# Reshaping a minibinder's interface with ribosomal protein bS6

Our target is small ribosomal subunit protein bS6 from Alphaproteobacteria: MPLYEHVLIARQDLSNAQAESLVEHFGTVLSDNGGTLVDSEYWGVKTMAYKIKKNRKGHYAMMRTDAPAPAVQEMERLMRLHDDVMRVMTIKVDAHEDGPSVQMQKRDERRERR

Our starting binder has 73 residues: SEDEEGLTPDYREFYRYLLEDGLRAARGLPEDKRRRFKREMKRKFREILLRPSKSLADLVKASEEFGEIIKSQ

A model of the two together, with the target as the first chain:
């Protein structure tokens, strides 16, 4: 069963809620095409590297998926067409890690959600 | 290229993005330091990608850590 991780970068002028809704939307696209969104994380706004001179930023989100390659390809195709999505990156992984990534540990310490 | 040997096509693009991030951040440094950071970044990103439990979150964190080191130069 193929397992993937994806990083989606959305344009800076979205709200946090709008960026999180993009992840939910693409999770639905994946499930409609026979895959499963196993987990996702919202990492917040980060500065993108090629714009170090320009300081361009974007909303970073991560998706952990369990899906056949055609489902991932269709989701990626739709991501690339979406006006709010600037980049999508995918790696195939051997296993998903349980629990939050290192990116969420740093965010949780900085922000009190309650 | 040699730095992409053993990497699947699925993560070569993200690897290149992260490497470009660090190289652009180091642009104002002497060539010796830029070459050292390039080697160190390649080694670290490749180490993470070849782990049995690799993760994009670790790659992004490593990229951020290099950015902080470069800014302190």
């Amino acid at each position: 069963m193929p397992l993937y991780e994806h990083v989606l970068i959305a344009r800076q002028d979205l709200s946090n809620a709008q960026a999180e809704s993009l992840v939910e939307h693409f999770g639905t696209v994946l499930s409609d095409n026979g895959g499963t969104l196993v987990d996702s994380e919202y990492w917040g706004v980060k500065t993108m590297a090629y714009k170090i001179k320009k300081n361009r930023k974007g909303h970073y989100a991560m998706m952990r998926t369990d899906a056949p390659a055609p489902a991932v390809q269709e989701m990626e195709r739709l991501m690339r067409l979406h006006d709010d999505v600037m980049r999508v990156m995918t790696i195939k992984v051997d296993a998903h890690e349980d629990g939050p990534s290192v990116q969420m540990q740093k965010r949780d310490e900085r922000r009190e959600r309650r | 290229s040699e730095d992409e040997e053993g990497l699947t096509p699925d993560y070569r693009e993200f690897y290149r993005y992260l490497l470009e991030d660090g190289l652009r951040a180091a642009r104002g440094l002497p060539e010796d330091k830029r070459r050292r950071f390039k080697r160190e970044m390649k080694r670290k990103f490749r180490e993470i990608l070849l782990r049995p439990s690799k993760s994009l979150a670790d790659l992004v964190k490593a990229s951020e850590e290099f950015g902080e080191i470069i800014k302190s130069q």

Binder helix 1 lies along the target strand carrying R87, M89 and I91, while helix 3 meets target E5, V7, W43 and K46 and reaches V102 and Q103. Every structure here is computed, and every effect rests on a prediction model's rating of the interface, not on measurement. Each step modifies the best design so far, which we call the parent.

## Step 1: F14V

Let's talk about F14V, in helix 1, where phenylalanine rests against target M89. The replacement greatly helps predicted binding. Valine touches both M89 and I91, and binder D10 gains a hydrogen bond to the backbone of target K92. The smaller side chain probably lets the helix settle closer. This becomes the parent.

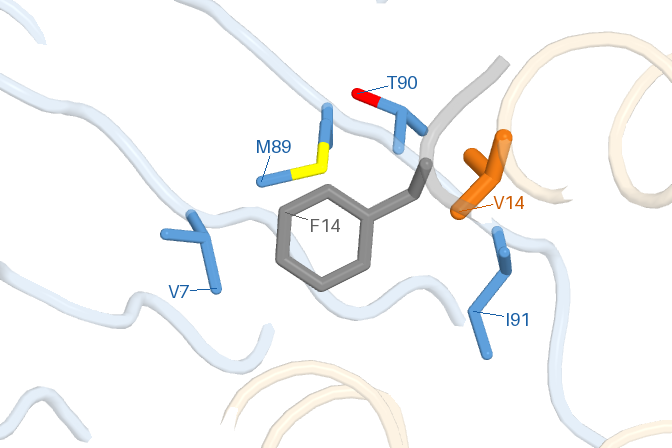
F14V near target M89 and I91, with the old side chain gray, the new one orange and target residues blue. Here and below, any dashes link polar atoms that lie close in one sampled model; the discussion ignores those that don't recur across predictions.

## Step 2: V14L

That valine spans target M89 and I91. With V14L in place, the binder is predicted to underperform the parent. Leucine keeps only M89, suggesting that shape matters here as well as hydrophobicity. We keep valine.

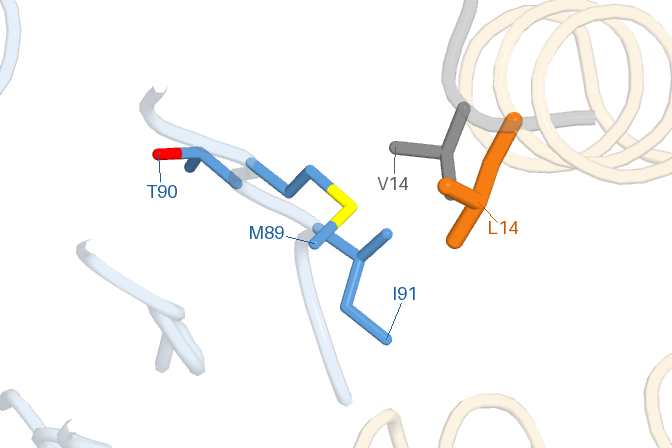
V14L beside target M89, T90 and I91.

## Step 3: Y17I

Further along helix 1, Y17 lies against target R87 and M89. Under the Y17I variant, the interaction is expected to be favoured. Isoleucine keeps both partners, and binder D10 picks up target I91. A compact aliphatic group may sit more easily against this strand. We carry it forward.

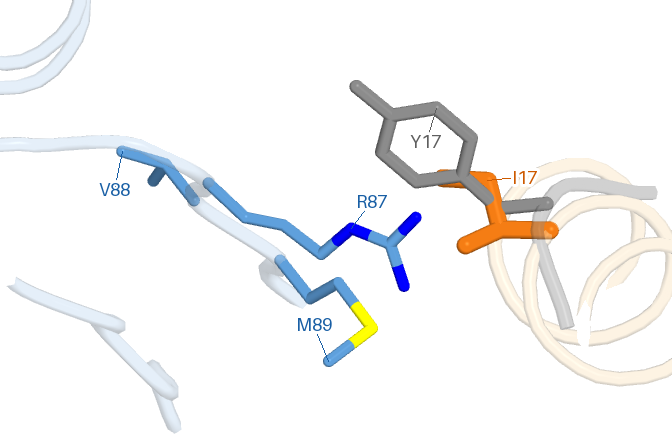
Y17I beside target R87 and M89.

## Step 4: G67A

G67, in helix 3, has no consistent target contact. Once G67A is introduced, the modelled interaction persists essentially unaltered. The new methyl touches target A49, and binder E64 hydrogen-bonds to target Q103, apparently adding little. The parent stays.

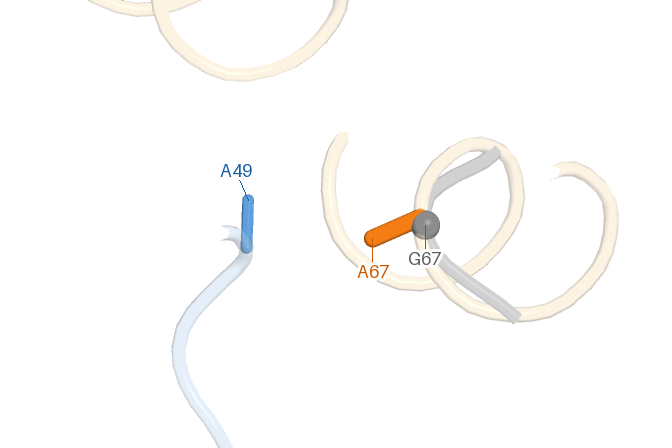
G67A beside target A49.

## Step 5: L56F

L56, in helix 3, contacts target E5, H6, V7, M89 and I91, and its backbone hydrogen-bonds to E5. Here's what L56F does: it lowers predicted affinity. The ring adds target T90, but binder K54 loses its salt bridge to target D94. Perhaps the bulk displaces neighbouring contacts. We keep leucine.

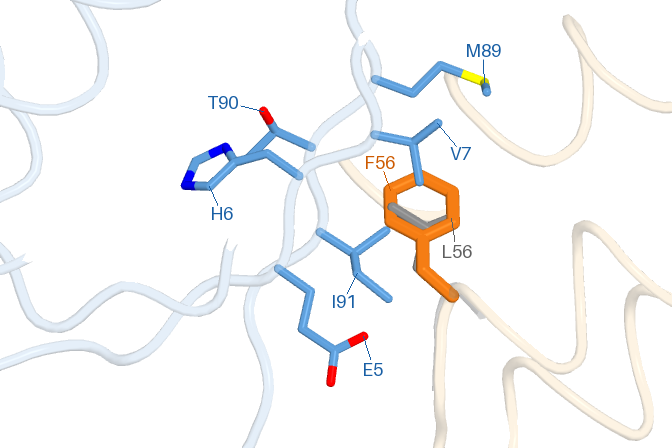
L56F among target E5, V7, M89 and I91.

## Step 6: V14Y

Back to V14 and its target partners, M89 and I91. The computed outcome of V14Y is a strongly destabilized complex. Tyrosine adds a hydrogen bond to the backbone of target T90, but binder D10 loses target I91 and K92, and binder I17 loses target R87. A large ring probably props the helix away, so valine stays.

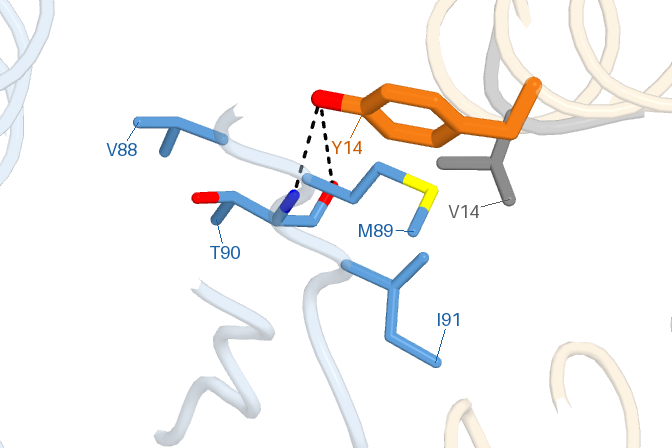
V14Y beside target M89, T90 and I91.

## Step 7: L56Q

Let's talk about L56Q, which puts an amide where leucine meets target V7, M89 and I91. Predicted binding hardly changes. Glutamine keeps those contacts and hydrogen-bonds to the backbones of target E5 and M89, which may just repay the cost of burying a polar group. Leucine remains.

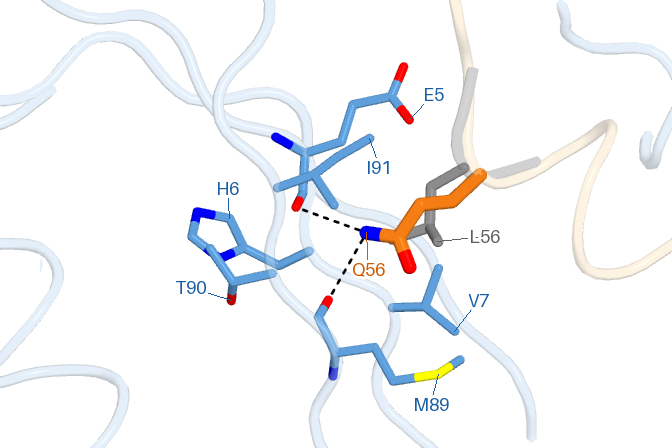
L56Q among target E5, V7, M89 and I91.

## Step 8: D10L and L56M

D10, in helix 1, touches target I91 and bonds to the K92 backbone, while L56 lies across two target strands. With D10L and L56M in place, the binder is predicted to match the parent. L10 trades its hydrogen bond for contact with target Y4, T90 and K92; M56 keeps every partner except target H6. Gains and losses may cancel, and neither replacement is kept.

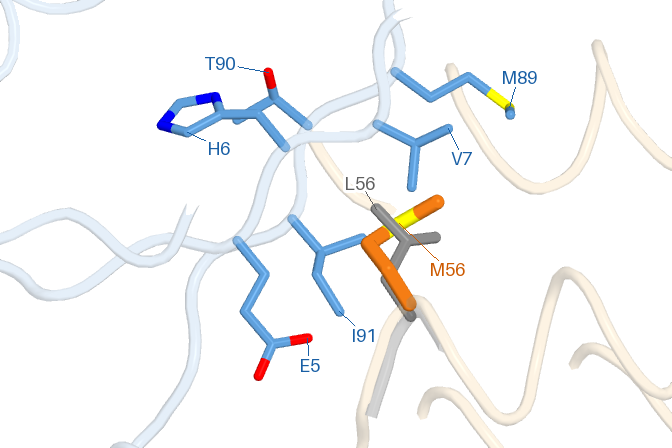
L56M among target E5, V7, M89 and I91.

## Step 9: A57L

A57, in helix 3, sits against target W43. Under A57L, the modelled interaction is heavily disfavoured. Leucine reaches target M62, but binder V60 loses target W43 and Y60. The longer side chain likely wedges the helix outward. We keep alanine.

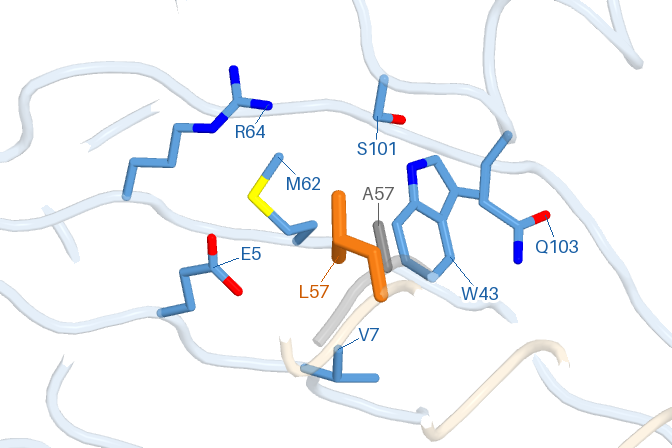
A57L near target W43 and M62.

## Step 10: Y11A and K61Q

Y11, in helix 1, touches target I91 and bonds to the K92 backbone; K61, in helix 3, meets target V102, Q103 and K106. Once Y11A and K61Q are introduced, the predicted interaction strengthens. A11 only grazes I91, while binder K54 gives up target D94 and engages I91 and the K92 backbone. Binder Q61 and E64 both hydrogen-bond to Q103. Either rearrangement could be responsible, and both replacements enter the parent.

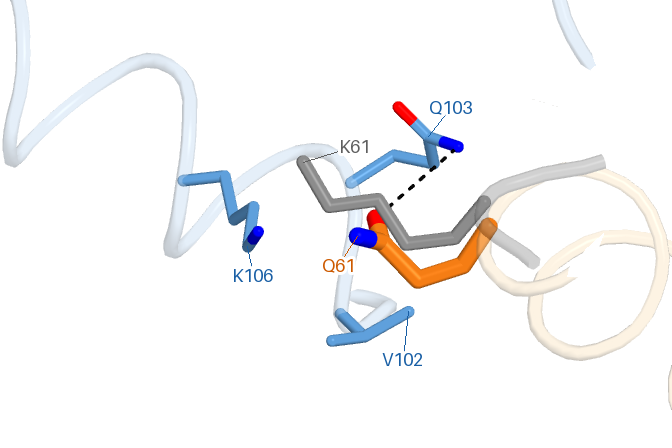
K61Q beside target V102, Q103 and K106.

## Step 11: Q61T

Q61 now touches target V102 and K106 and bonds to Q103. Here's what Q61T does: it keeps predicted affinity about level. Threonine retains only the hydrogen bond, though a new salt bridge from binder E64 to target K106 may compensate. Glutamine stays.

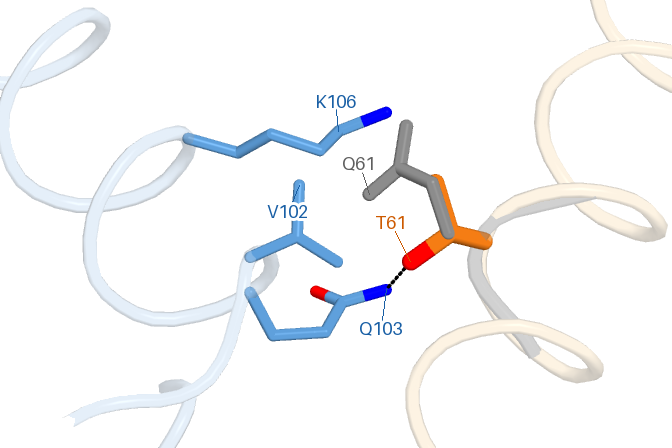
Q61T beside target V102, Q103 and K106.

## Step 12: Q61R

Again we replace the glutamine facing target V102, Q103 and K106. The computed outcome of Q61R is a complex about as stable as before. Arginine touches only V102, so glutamine's hydrogen bond seems dispensable. The parent stands.

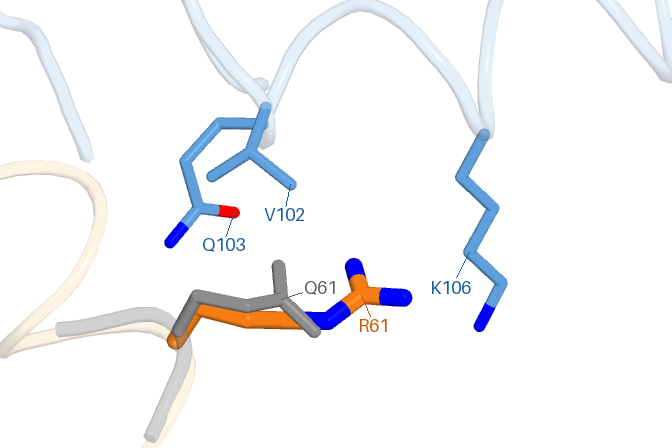
Q61R beside target V102, Q103 and K106.

## Step 13: K54I and S55K

Let's talk about K54I and S55K, in the loop before helix 3. K54 holds target I91 and the K92 backbone, while S55 just brushes target E5 and I91. Predicted binding stays much the same. I54 keeps I91 but loses the hydrogen bond, and K55 forms a salt bridge with target E97, plausibly an even trade. We keep neither.

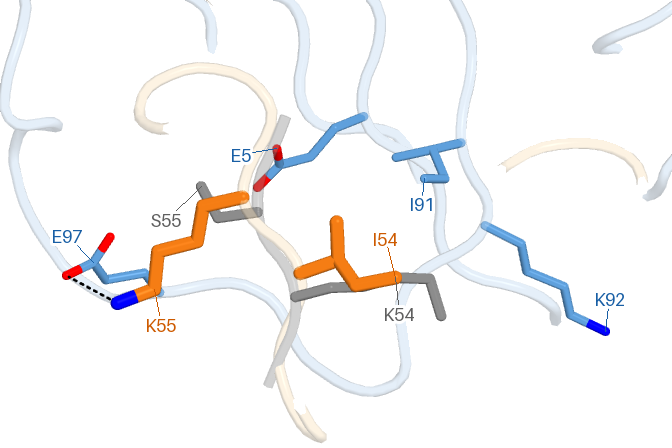
K54I and S55K near target I91, K92 and E97.

## Step 14: A57K and V60W

In helix 3, A57 and V60 share target W43; A57 also bonds through its backbone to target E5, and V60 touches target Y60. With A57K and V60W in place, the binder is predicted to fall far below the parent. K57 pairs with target E97 but loses the E5 bond, while W60 adds target V7, I9 and M89. Crowding is likely, though we cannot blame either replacement alone. Both are dropped.

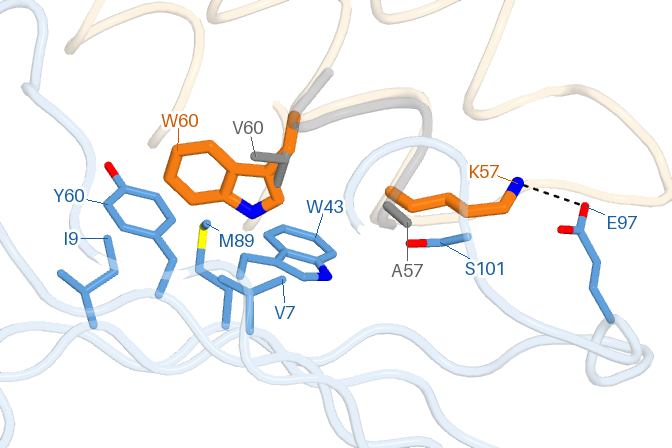
A57K and V60W near target W43, Y60, M89 and E97.

## Step 15: A25S

A25, in helix 1, only skims target A49. Under A25S, the interaction is expected to be essentially unaffected. Serine is just as marginal, probably too distant for its hydroxyl to matter. Alanine stays.

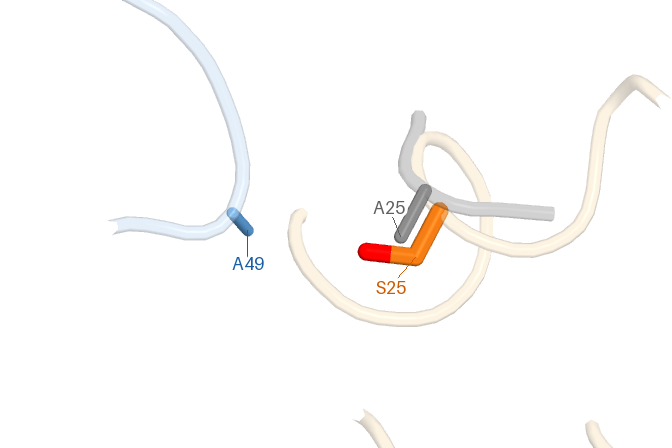
A25S near target A49.

## Step 16: Q61K

We return to Q61, alongside target V102, Q103 and K106. Once Q61K restores lysine, the modelled interaction persists much as it was. Lysine touches V102 and Q103 without the hydrogen bond. Since this variant still carries A11, it points to Y11A as the main source of the gain in step 10. The parent keeps glutamine.

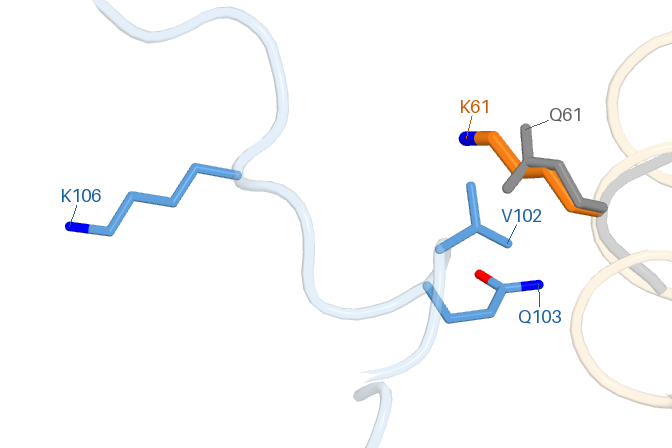
Q61K beside target V102, Q103 and K106.

## Step 17: D10V

Binder D10 still touches target I91 and bonds to the K92 backbone. Here's what D10V does: it lowers predicted affinity. Valine contacts target T90 and I91, but neither it nor binder K54 bonds to K92. Leucine also lost the bond from position 10 in step 8, where its broader contacts or the accompanying M56 may have compensated. We keep aspartate.

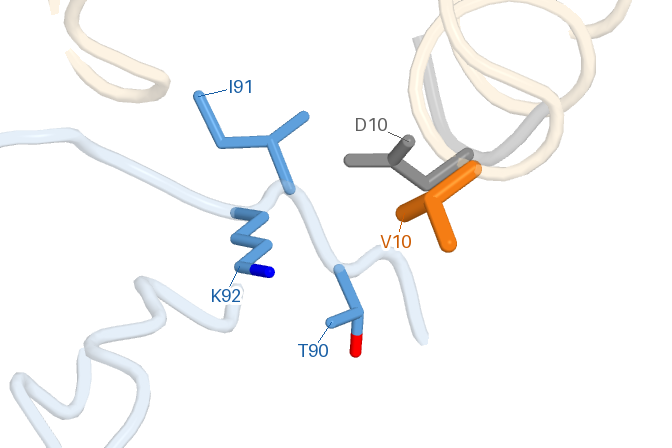
D10V beside target T90, I91 and K92.

## Step 18: L56N and V60L

L56 covers target E5, H6, V7, M89 and I91, and V60 meets target W43 and Y60. The computed outcome of L56N with V60L is a severely destabilized complex. N56 bonds to the target backbone as glutamine did, but no longer nestles against H6 or M89; L60 adds M89. Asparagine may be too short, leucine too bulky, or both. We keep neither.

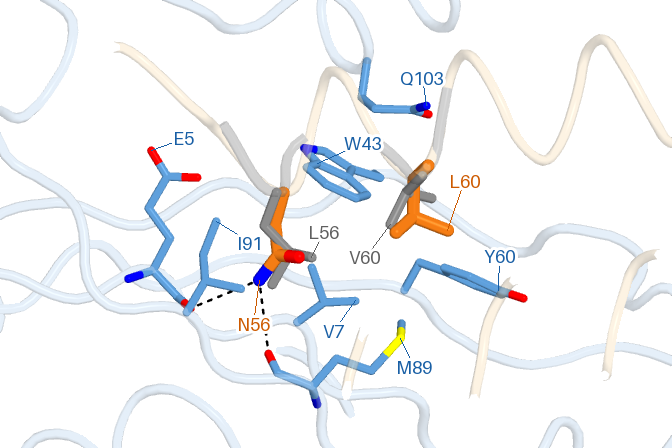
L56N and V60L among target E5, W43, Y60 and M89.

## What this target wants from a binder

The best design of the series carries Y11A, F14V, Y17I and K61Q: SEDEEGLTPDAREVYRILLEDGLRAARGLPEDKRRRFKREMKRKFREILLRPSKSLADLVQASEEFGEIIKSQ

It is predicted to bind far better than the start, with a confidently modelled interface.

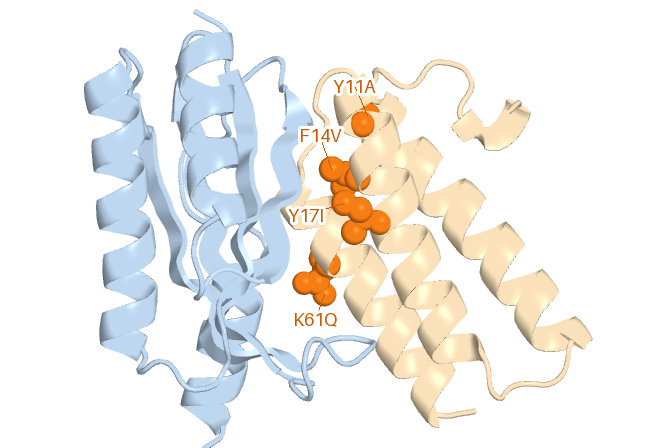
The final complex, with the target pale blue, the binder pale orange and side chains that differ from the start as orange spheres.

On binder helix 1, the predictions favour compact side chains along target R87, M89 and I91: valine at 14, isoleucine at 17 and alanine at 11. They prefer aspartate to valine at 10, where it bonds to the backbone of target K92.

On helix 3, they favour leucine at 56, or a flexible residue of similar reach such as glutamine, with small A57 and V60 against target W43. Binder D21 and E64 form salt bridges with target R87 and K46, though no step tests them. Binder position 61 accepts varied polar side chains, and small changes at 25 and 67 matter little.

Above all, the predictions advise against bulk: leucine or rings at 14, phenylalanine at 56 and leucine at 57. A larger side chain can collect new contacts while costing its neighbours theirs.